The target is a thioredoxin domain-containing protein from Bacteroidota, possibly a single domain of it: MSLKESLGKVTIVDFWASWCGPCRRENPNVVALYKELHSKGLNIIGVSLDEDANKWKEAIAKDKLTWNQVSNLKGWQEPIAAQYKVDAIPATFILDASGKVVARDLRGAELRAKIIELLAK

The starting binder is a nanobody: QWQLVESGGGLVQAGGSLRLSCTASGFTSRIPANGWYRQTAGNEREWVAFIDEEGDTSYADSVKGRFTISRDNAKNTVYLQMNSLKPEDTAVYYCAAAGLENGRLRAYWGQGTPVTVSS

Computed backbone of the complex, before any changes:
């Protein structure tokens, strides 16, 4: 699956891991955002810095992360994380319809507000 | 300042054993090391073993059954017991920690300890 095939009108690329406490605590907020805005053009791509496929899949199921999930299972050596220069998680990137990064590392109400703004154009 | 210091590397014959240690020190010592990686010449660093906050462990397929990661929280030290060593295990071994900074976990790396396994 390519990034281009996963783009919505607005796309969040969300870097996380099953072992990342702060990531797990933010996941319910991301689930709520997806439920509210997916039909309005929001897509999410989860990129995991997990090392163990079973722990990764278990966390996806437990946290109900129903959007596309990818990982090379290389921990901090994840190539996609290197490409985005991610050295701390959770990390979020907001992409426009062309796949251009237009914001990063917003959380909570600021994240929601920015996504709604971008969906309205 | 946060510092990870690896020790225990060296030269060992195939079939032998080594125990690596990684001690976390600095201003805040509550961020435990939680993984081991290794790097051979000309290649990218690769994951070897991980221990989570609850003590659950994971291993790369190439080392399962031979390597054991463990942790001593009182000493802020993570260990890698390496048994049945093979020449393919020759590498510089790095420990890693995920340190909490502004609500995010950031990667921290040691300087590495070389391990050479002779045939």
């Amino acid at each position: 699956m390519s990034l281009k095939e996963s783009l919505g009108k607005v796309t969040i690329v969300d870097f996380w891991a099953s072992w990342c406490g702060p990531c797990r605590r933010e996941n319910p907020n991301v689930v709520a955002l997806y439920k509210e805005l997916h039909s309005k053009g929001l897509n999410i791509i989860g990129v995991s810095l997990d090392e163990d496929a079973n722990k990764w899949k278990e966390a996806i199921a437990k946290d109900k992360l129903t959007w596309n999930q990818v990982s090379n299972l290389k921990g901090w050596q994840e190539p996609i994380a290197a490409q985005y220069k991610v050295d701390a998680i959770p990390a979020t990137f907001i992409l426009d319809a062309s796949g251009k990064v237009v914001a990063r590392d917003l959380r909570g109400a600021e994240l929601r507000a920015k996504i709604i703004e971008l969906l309205a154009k | 300042q946060w510092q990870l210091v690896e020790s225990g590397g060296g030269l060992v014959q195939a079939g032998g054993s080594l125990r690596l240690s990684c001690t976390a020190s600095g201003f805040t010592s509550r961020i435990p090391a939680n993984g081991w990686y290794r790097q051979t010449a000309g290649n990218e660093r690769e994951w070897v073993a991980f221990i989570d906050e609850e003590g659950d462990t994971s291993y790369a397929d190439s080392v399962k059954g031979r390597f054991t990661i463990s942790r001593d929280n009182a000493k802020n030290t993570v260990y890698l017991q390496m048994n049945s060593l093979k020449p393919e295990d020759t590498a510089v071994y790095y420990c890693a920690a995920a340190g909490l900074e502004n609500g995010r976990l950031r990667a921290y790396w040691g300087q590495g300890t070389p391990v050479t396994v002779s045939s």

Residues are numbered sequentially along each chain, not by an antibody scheme. All structures and binding outcomes here come from computation, not measurement.

The site is mostly loops. The binder's CDR3 lies against target D87 to P90 and reaches target W19, C20, P22 and W76. CDR2 meets target W19 and a charged patch of E51, D52 and K55, while the framework touches target E51, W76 and Q77. Each design makes one substitution in the parent, the best design so far.

## Design 1: R106->K

Does it matter which positive side chain sits at CDR3 position 106?

Result: R106->K is predicted to leave binding about the same, and the parent stays. Arginine forms a salt bridge with target D87 and rests against target A88. Lysine touches both without the bridge, so that exact pairing seems dispensable.

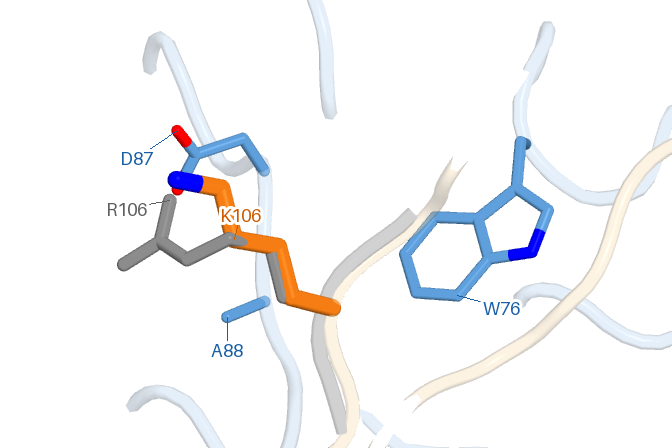
R106->K is shown with the old side chain in gray, the new in orange, and target W76, D87 and A88 in blue. In every panel, a dashed line is a polar contact in that particular model; the text goes by what most predictions agree on, which may be fewer bonds.

## Design 2: L105->M

What happens when this CDR3 leucine gives way to unbranched methionine?

Result: Predicted binding hardly moves with L105->M, so leucine remains. Methionine loses leucine's contact with target W19 but still touches target C20 and P22. The backbone hydrogen bond to target I89 also survives, and these shared contacts may be enough.

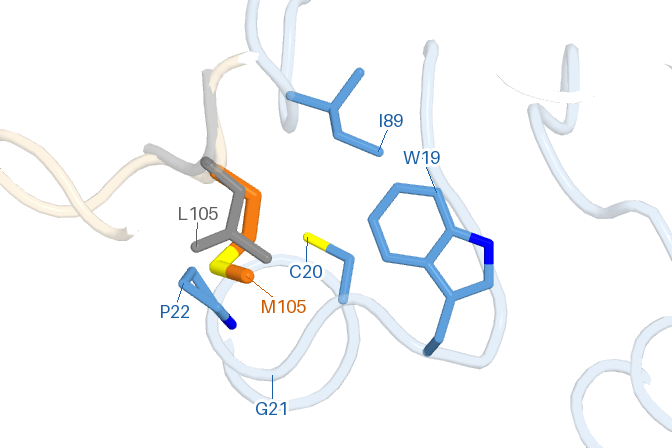
L105->M is shown beside target W19, C20, G21, P22 and I89.

## Design 3: E101->R

What does reversing a charge in CDR3 do?

Result: E101->R has little predicted effect and is not kept. Neither side chain makes lasting contact with the target, which probably explains the tolerance. Binder R104 loses its hydrogen bond to the backbone of target A88, at no evident cost.

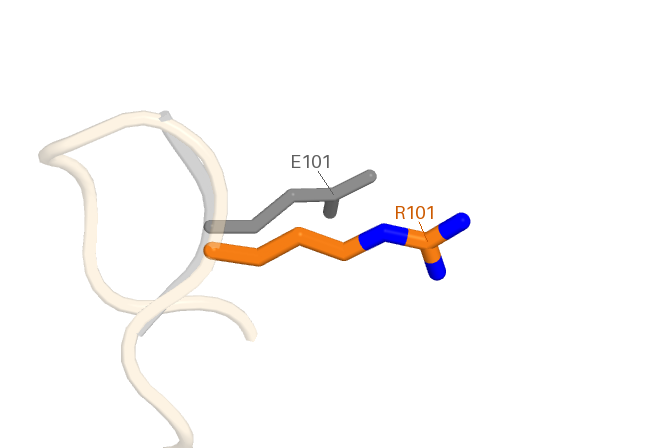
E101->R is shown with no target residue near enough to draw.

## Design 4: A33->E

How does a glutamate fare in place of a small CDR1 alanine?

Result: A33->E is predicted to strengthen binding, and this design becomes the parent. Alanine has no stable contact, whereas glutamate reaches target W19. It also comes near the like charge of target E51, so the contact with the ring apparently outweighs any repulsion.

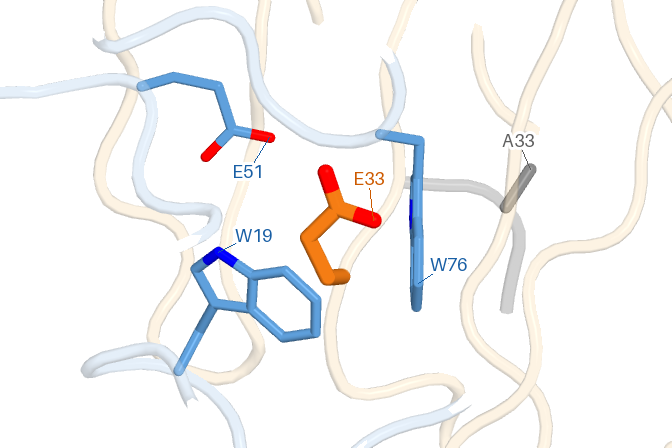
A33->E is shown near target W19, E51 and W76, with the old binder laid onto the new pose.

## Design 5: R104->W

Suppose this CDR3 arginine becomes a broad aromatic ring: what follows?

Result: R104->W is predicted to weaken binding, so arginine stays. Despite lying near the target's own R104, the binder's arginine hydrogen-bonds to the backbone of target A88 and P90 and lies along A88, I89 and P90. Tryptophan retains only a contact with P90. The spot seems to suit a slender, flexible donor that can reach backbone carbonyls.

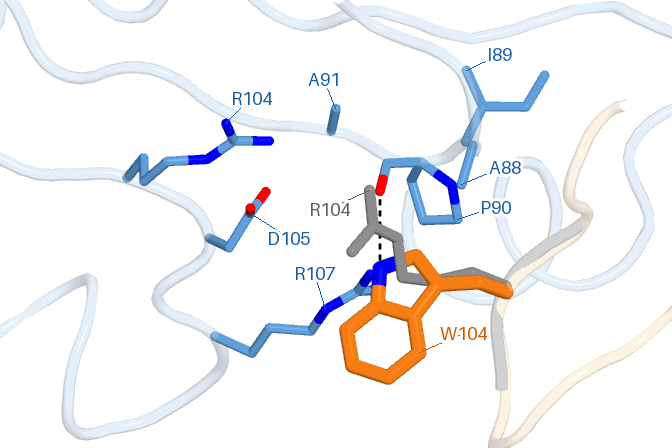
R104->W is shown with target A88 to A91, R104, D105 and R107.

## Design 6: E33->L

How does nonpolar leucine compare with glutamate at CDR1 position 33?

Result: Binding is predicted to weaken with E33->L, and the parent stands. Leucine removes the like charge near target E51, but it also loses target W19 and finds no other steady partner. Hydrophobicity alone evidently does not secure that contact.

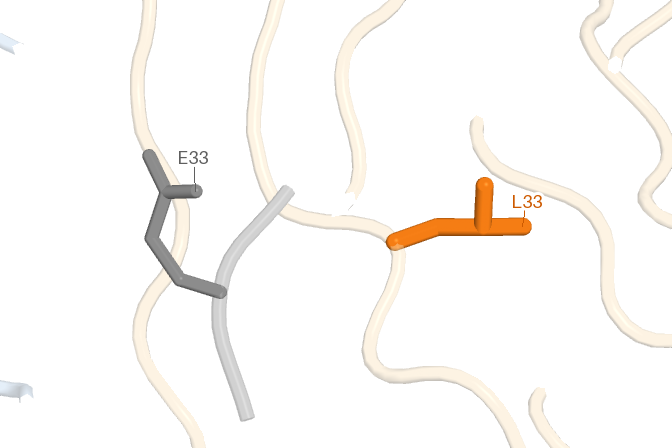
E33->L is shown with the old binder laid onto the new pose and no target residue close enough to draw.

## Design 7: R106->M

What if CDR3 position 106 stays long but loses its charge?

Result: R106->M is predicted to weaken binding and is dropped. Methionine keeps target A88 but no longer touches target D87, and a new hydrogen bond from binder E33 to target W76 does not make up the difference. Since lysine is tolerated, the likely need is a positive charge near D87, with or without a close salt bridge.

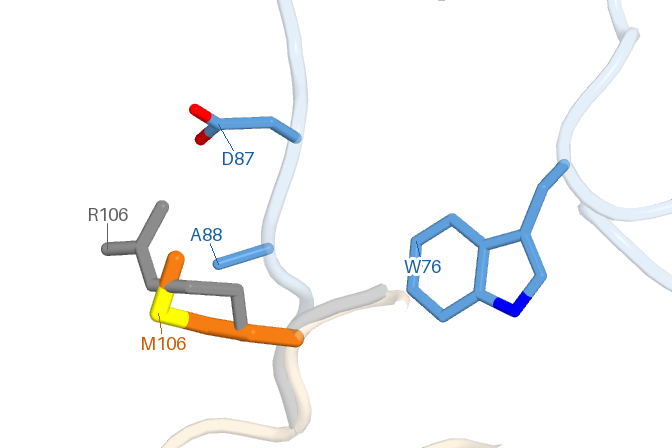
R106->M is shown beside target W76, D87 and A88.

## Design 8: F50->P

What comes of trading a CDR2 phenylalanine for proline?

Result: F50->P is predicted to strengthen binding and is carried forward with E33. Phenylalanine touches target W19 and E51, while proline touches only E51. Framework W47 gains a hydrogen bond to the backbone of target L73 and a contact with target K74. Meanwhile binder D56 loses a salt bridge to target K55, and binder S58 stops packing against target D52. Removing the bulky ring may let the framework settle closer, though these mixed changes leave the cause uncertain.

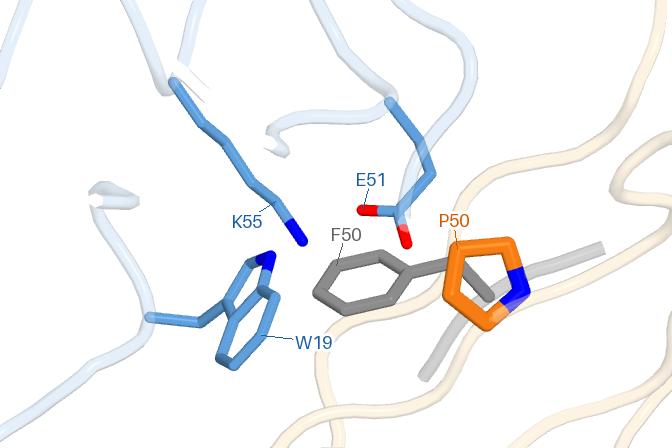
F50->P is shown with target W19, E51 and K55.

## Design 9: E33->M

Can methionine, unbranched like glutamate, stand in for it in CDR1?

Result: E33->M is predicted to weaken binding greatly, so E33 remains. Like leucine, methionine fails to hold glutamate's contact with target W19 or make another. Both comparisons suggest that the carboxylate itself matters, even near target E51.

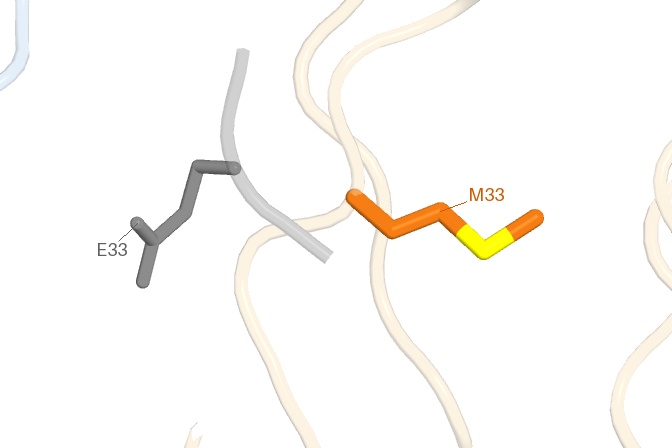
E33->M is shown with the old binder overlaid on the new pose and no target residue within drawing range.

## Design 10: A98->L

What does a larger hydrophobic side chain do at the base of CDR3?

Result: With A98->L, binding is predicted to weaken sharply, and alanine is retained. Leucine keeps alanine's contact with target W19 and adds target W76. However, binder E33 loses W19, and binder A107 loses its backbone hydrogen bond to target D87. The added bulk seems to gain a local contact by dislodging its neighbors.

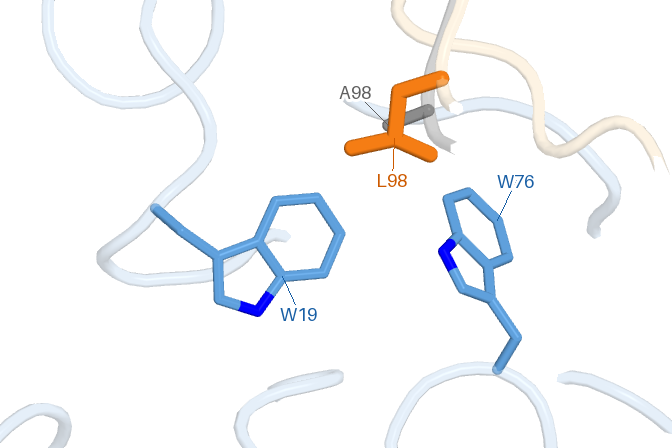
A98->L is shown beside target W19 and W76.

## Design 11: L105->V

How does CDR3 position 105 respond to a shorter side chain?

Result: L105->V is predicted to bind about as well as the parent, which stays. Valine preserves the contacts with target W19, C20 and P22 and the backbone bond to target I89. Binder E33 gains a hydrogen bond to W19, and binder A98 and L100 pick up target W76 and P22 respectively, without a clear net benefit.

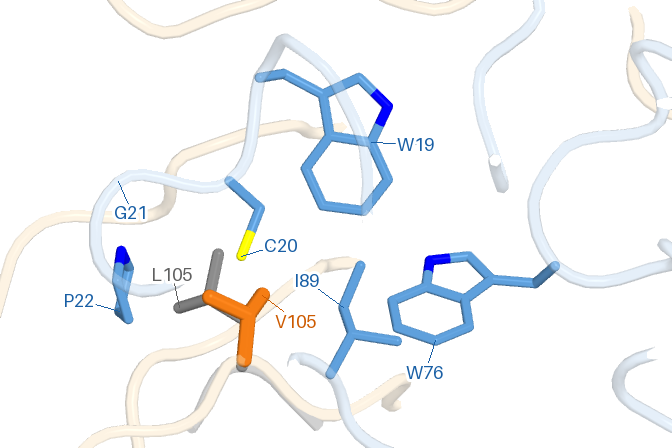
L105->V is shown with target W19 to P22, W76 and I89.

## Design 12: R104->K

Can lysine do the work of arginine at CDR3 position 104?

Result: Predicted binding is essentially unchanged by R104->K, and arginine is kept. Lysine lies along target A88 to P90, retains the hydrogen bond to the P90 backbone, loses the one to A88, and forms a salt bridge with target D105. Set beside tryptophan, this supports a preference for a flexible, positive donor.

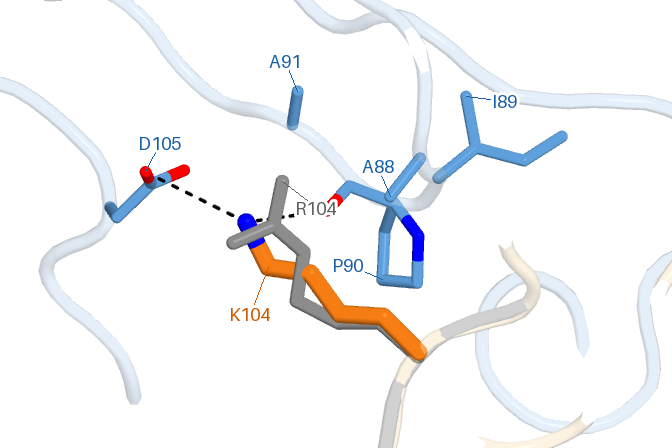
R104->K is shown with target A88 to A91 and D105.

## Design 13: L100->K

What happens when this CDR3 leucine becomes a charged residue?

Result: L100->K makes little difference to predicted binding and is not adopted. Leucine only grazes target P22, and lysine sits near the like charge of target R25. The position appears too peripheral for either to count for much.

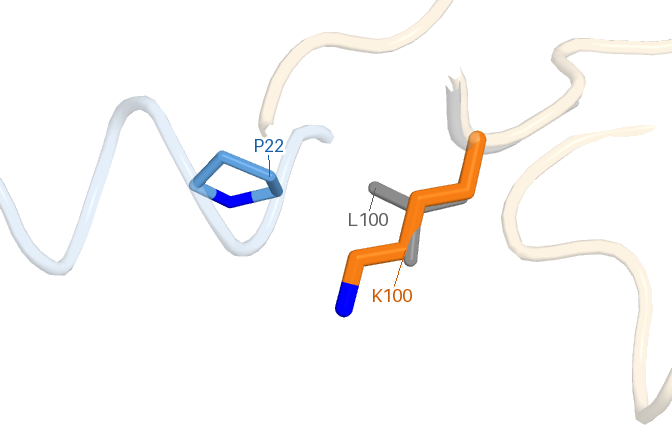
L100->K is shown near target P22.

## Design 14: L105->P

What does proline do at CDR3 position 105?

Result: L105->P is predicted to weaken binding severely, and leucine stays. The variant cannot be placed reliably on the target, so its contacts are unknown. Leucine, methionine and valine all keep a backbone hydrogen bond with target I89. Proline lacks an amide hydrogen and constrains the backbone, which plausibly disrupts that pairing.

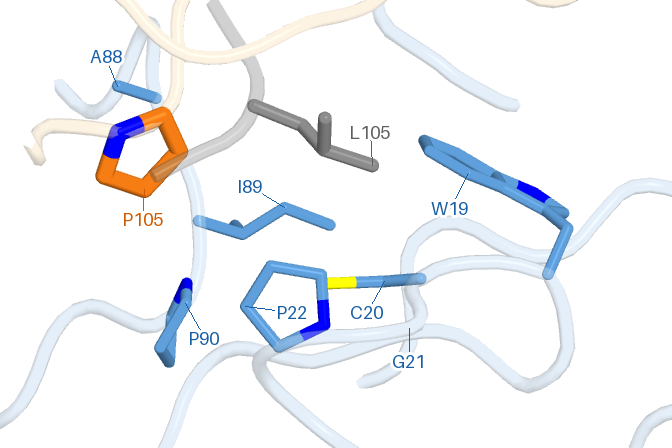
L105->P is laid onto the parent's pose beside target W19 to P22 and A88 to P90.

## Design 15: S58->D

How does aspartate compare with serine at this CDR2 position?

Result: S58->D is predicted to weaken binding, leaving the parent in place. Serine hydrogen-bonds to target D52. Aspartate gives up that bond and brings two negative charges together, which is the probable cause. Unlike binder E33, it gains no contact in return.

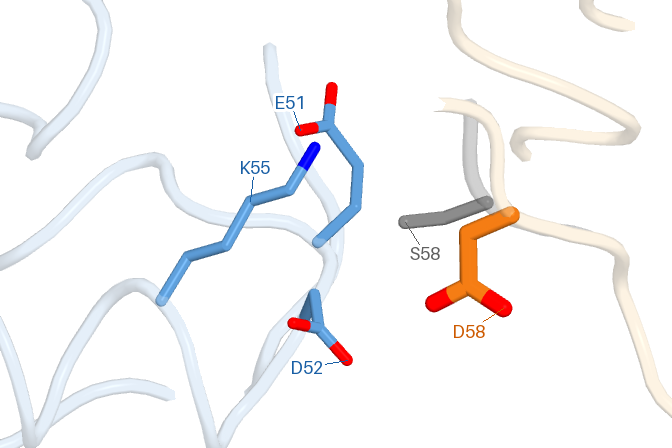
S58->D is shown with target E51, D52 and K55.

## Design 16: D52->Y

What if the binder's own D52, in CDR2, becomes tyrosine?

Result: Binding is predicted to strengthen with D52->Y, making this the new parent. Aspartate forms a salt bridge with target K55, whereas tyrosine lies against target W19 and K55 and hydrogen-bonds to target E51. Binder D56 regains its bridge to K55, and binder E33 adds a contact with E51 and a hydrogen bond to target W76. The ring and hydroxyl seem to suit this mixed aromatic and charged surface while a neighbor takes over the charge pairing.

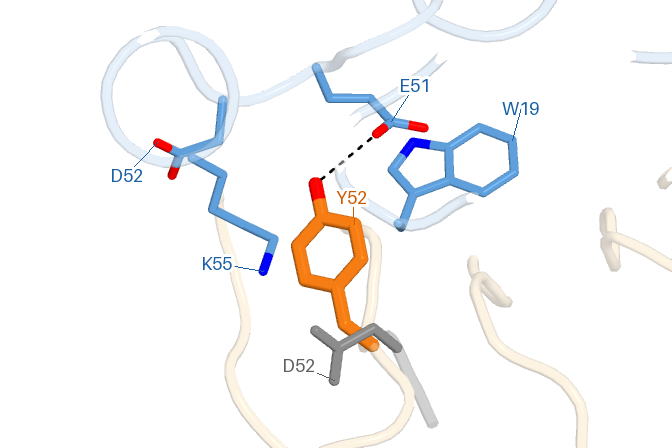
Binder D52->Y is shown with target W19, E51, D52 and K55.

## What does this target want from a binder?

The best design overall combines A33->E, F50->P and D52->Y: QWQLVESGGGLVQAGGSLRLSCTASGFTSRIPENGWYRQTAGNEREWVAPIYEEGDTSYADSVKGRFTISRDNAKNTVYLQMNSLKPEDTAVYYCAAAGLENGRLRAYWGQGTPVTVSS

It is predicted to bind far more strongly than the starting nanobody, and its interface is modelled with confidence.

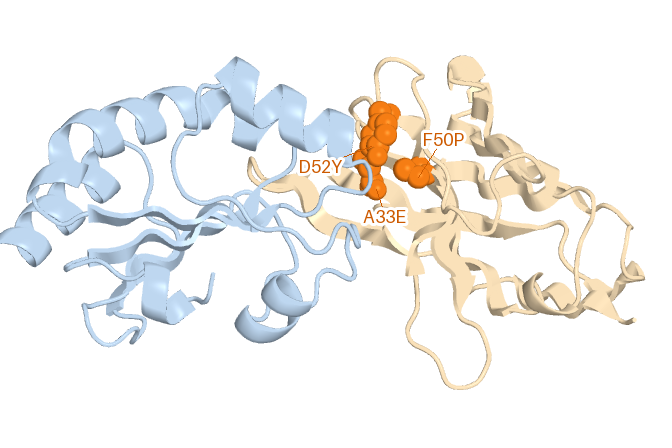
The final complex is shown with the target in pale blue, the binder in pale orange, and the side chains that differ from the start as orange spheres.

The predictions favor surrounding target W19 with binder E33, Y52, a small A98, and a nonpolar residue at 105 whose backbone can pair with target I89. They favor arginine or lysine at binder 104, along the backbone of target A88 to P90, and at 106, beside target D87. In CDR2 they prefer proline to phenylalanine at 50, and serine to aspartate at 58. Framework Y37, R45, W47 and W109 complete the modelled interface around target L73 to Q77, though none is varied here. Binder positions 100 and 101 tolerate the charge changes tried.

The predictions argue against leucine or methionine at binder 33, added bulk at 98, tryptophan at 104, proline at 105, loss of the positive charge at 106, and an acid at 58 facing target D52.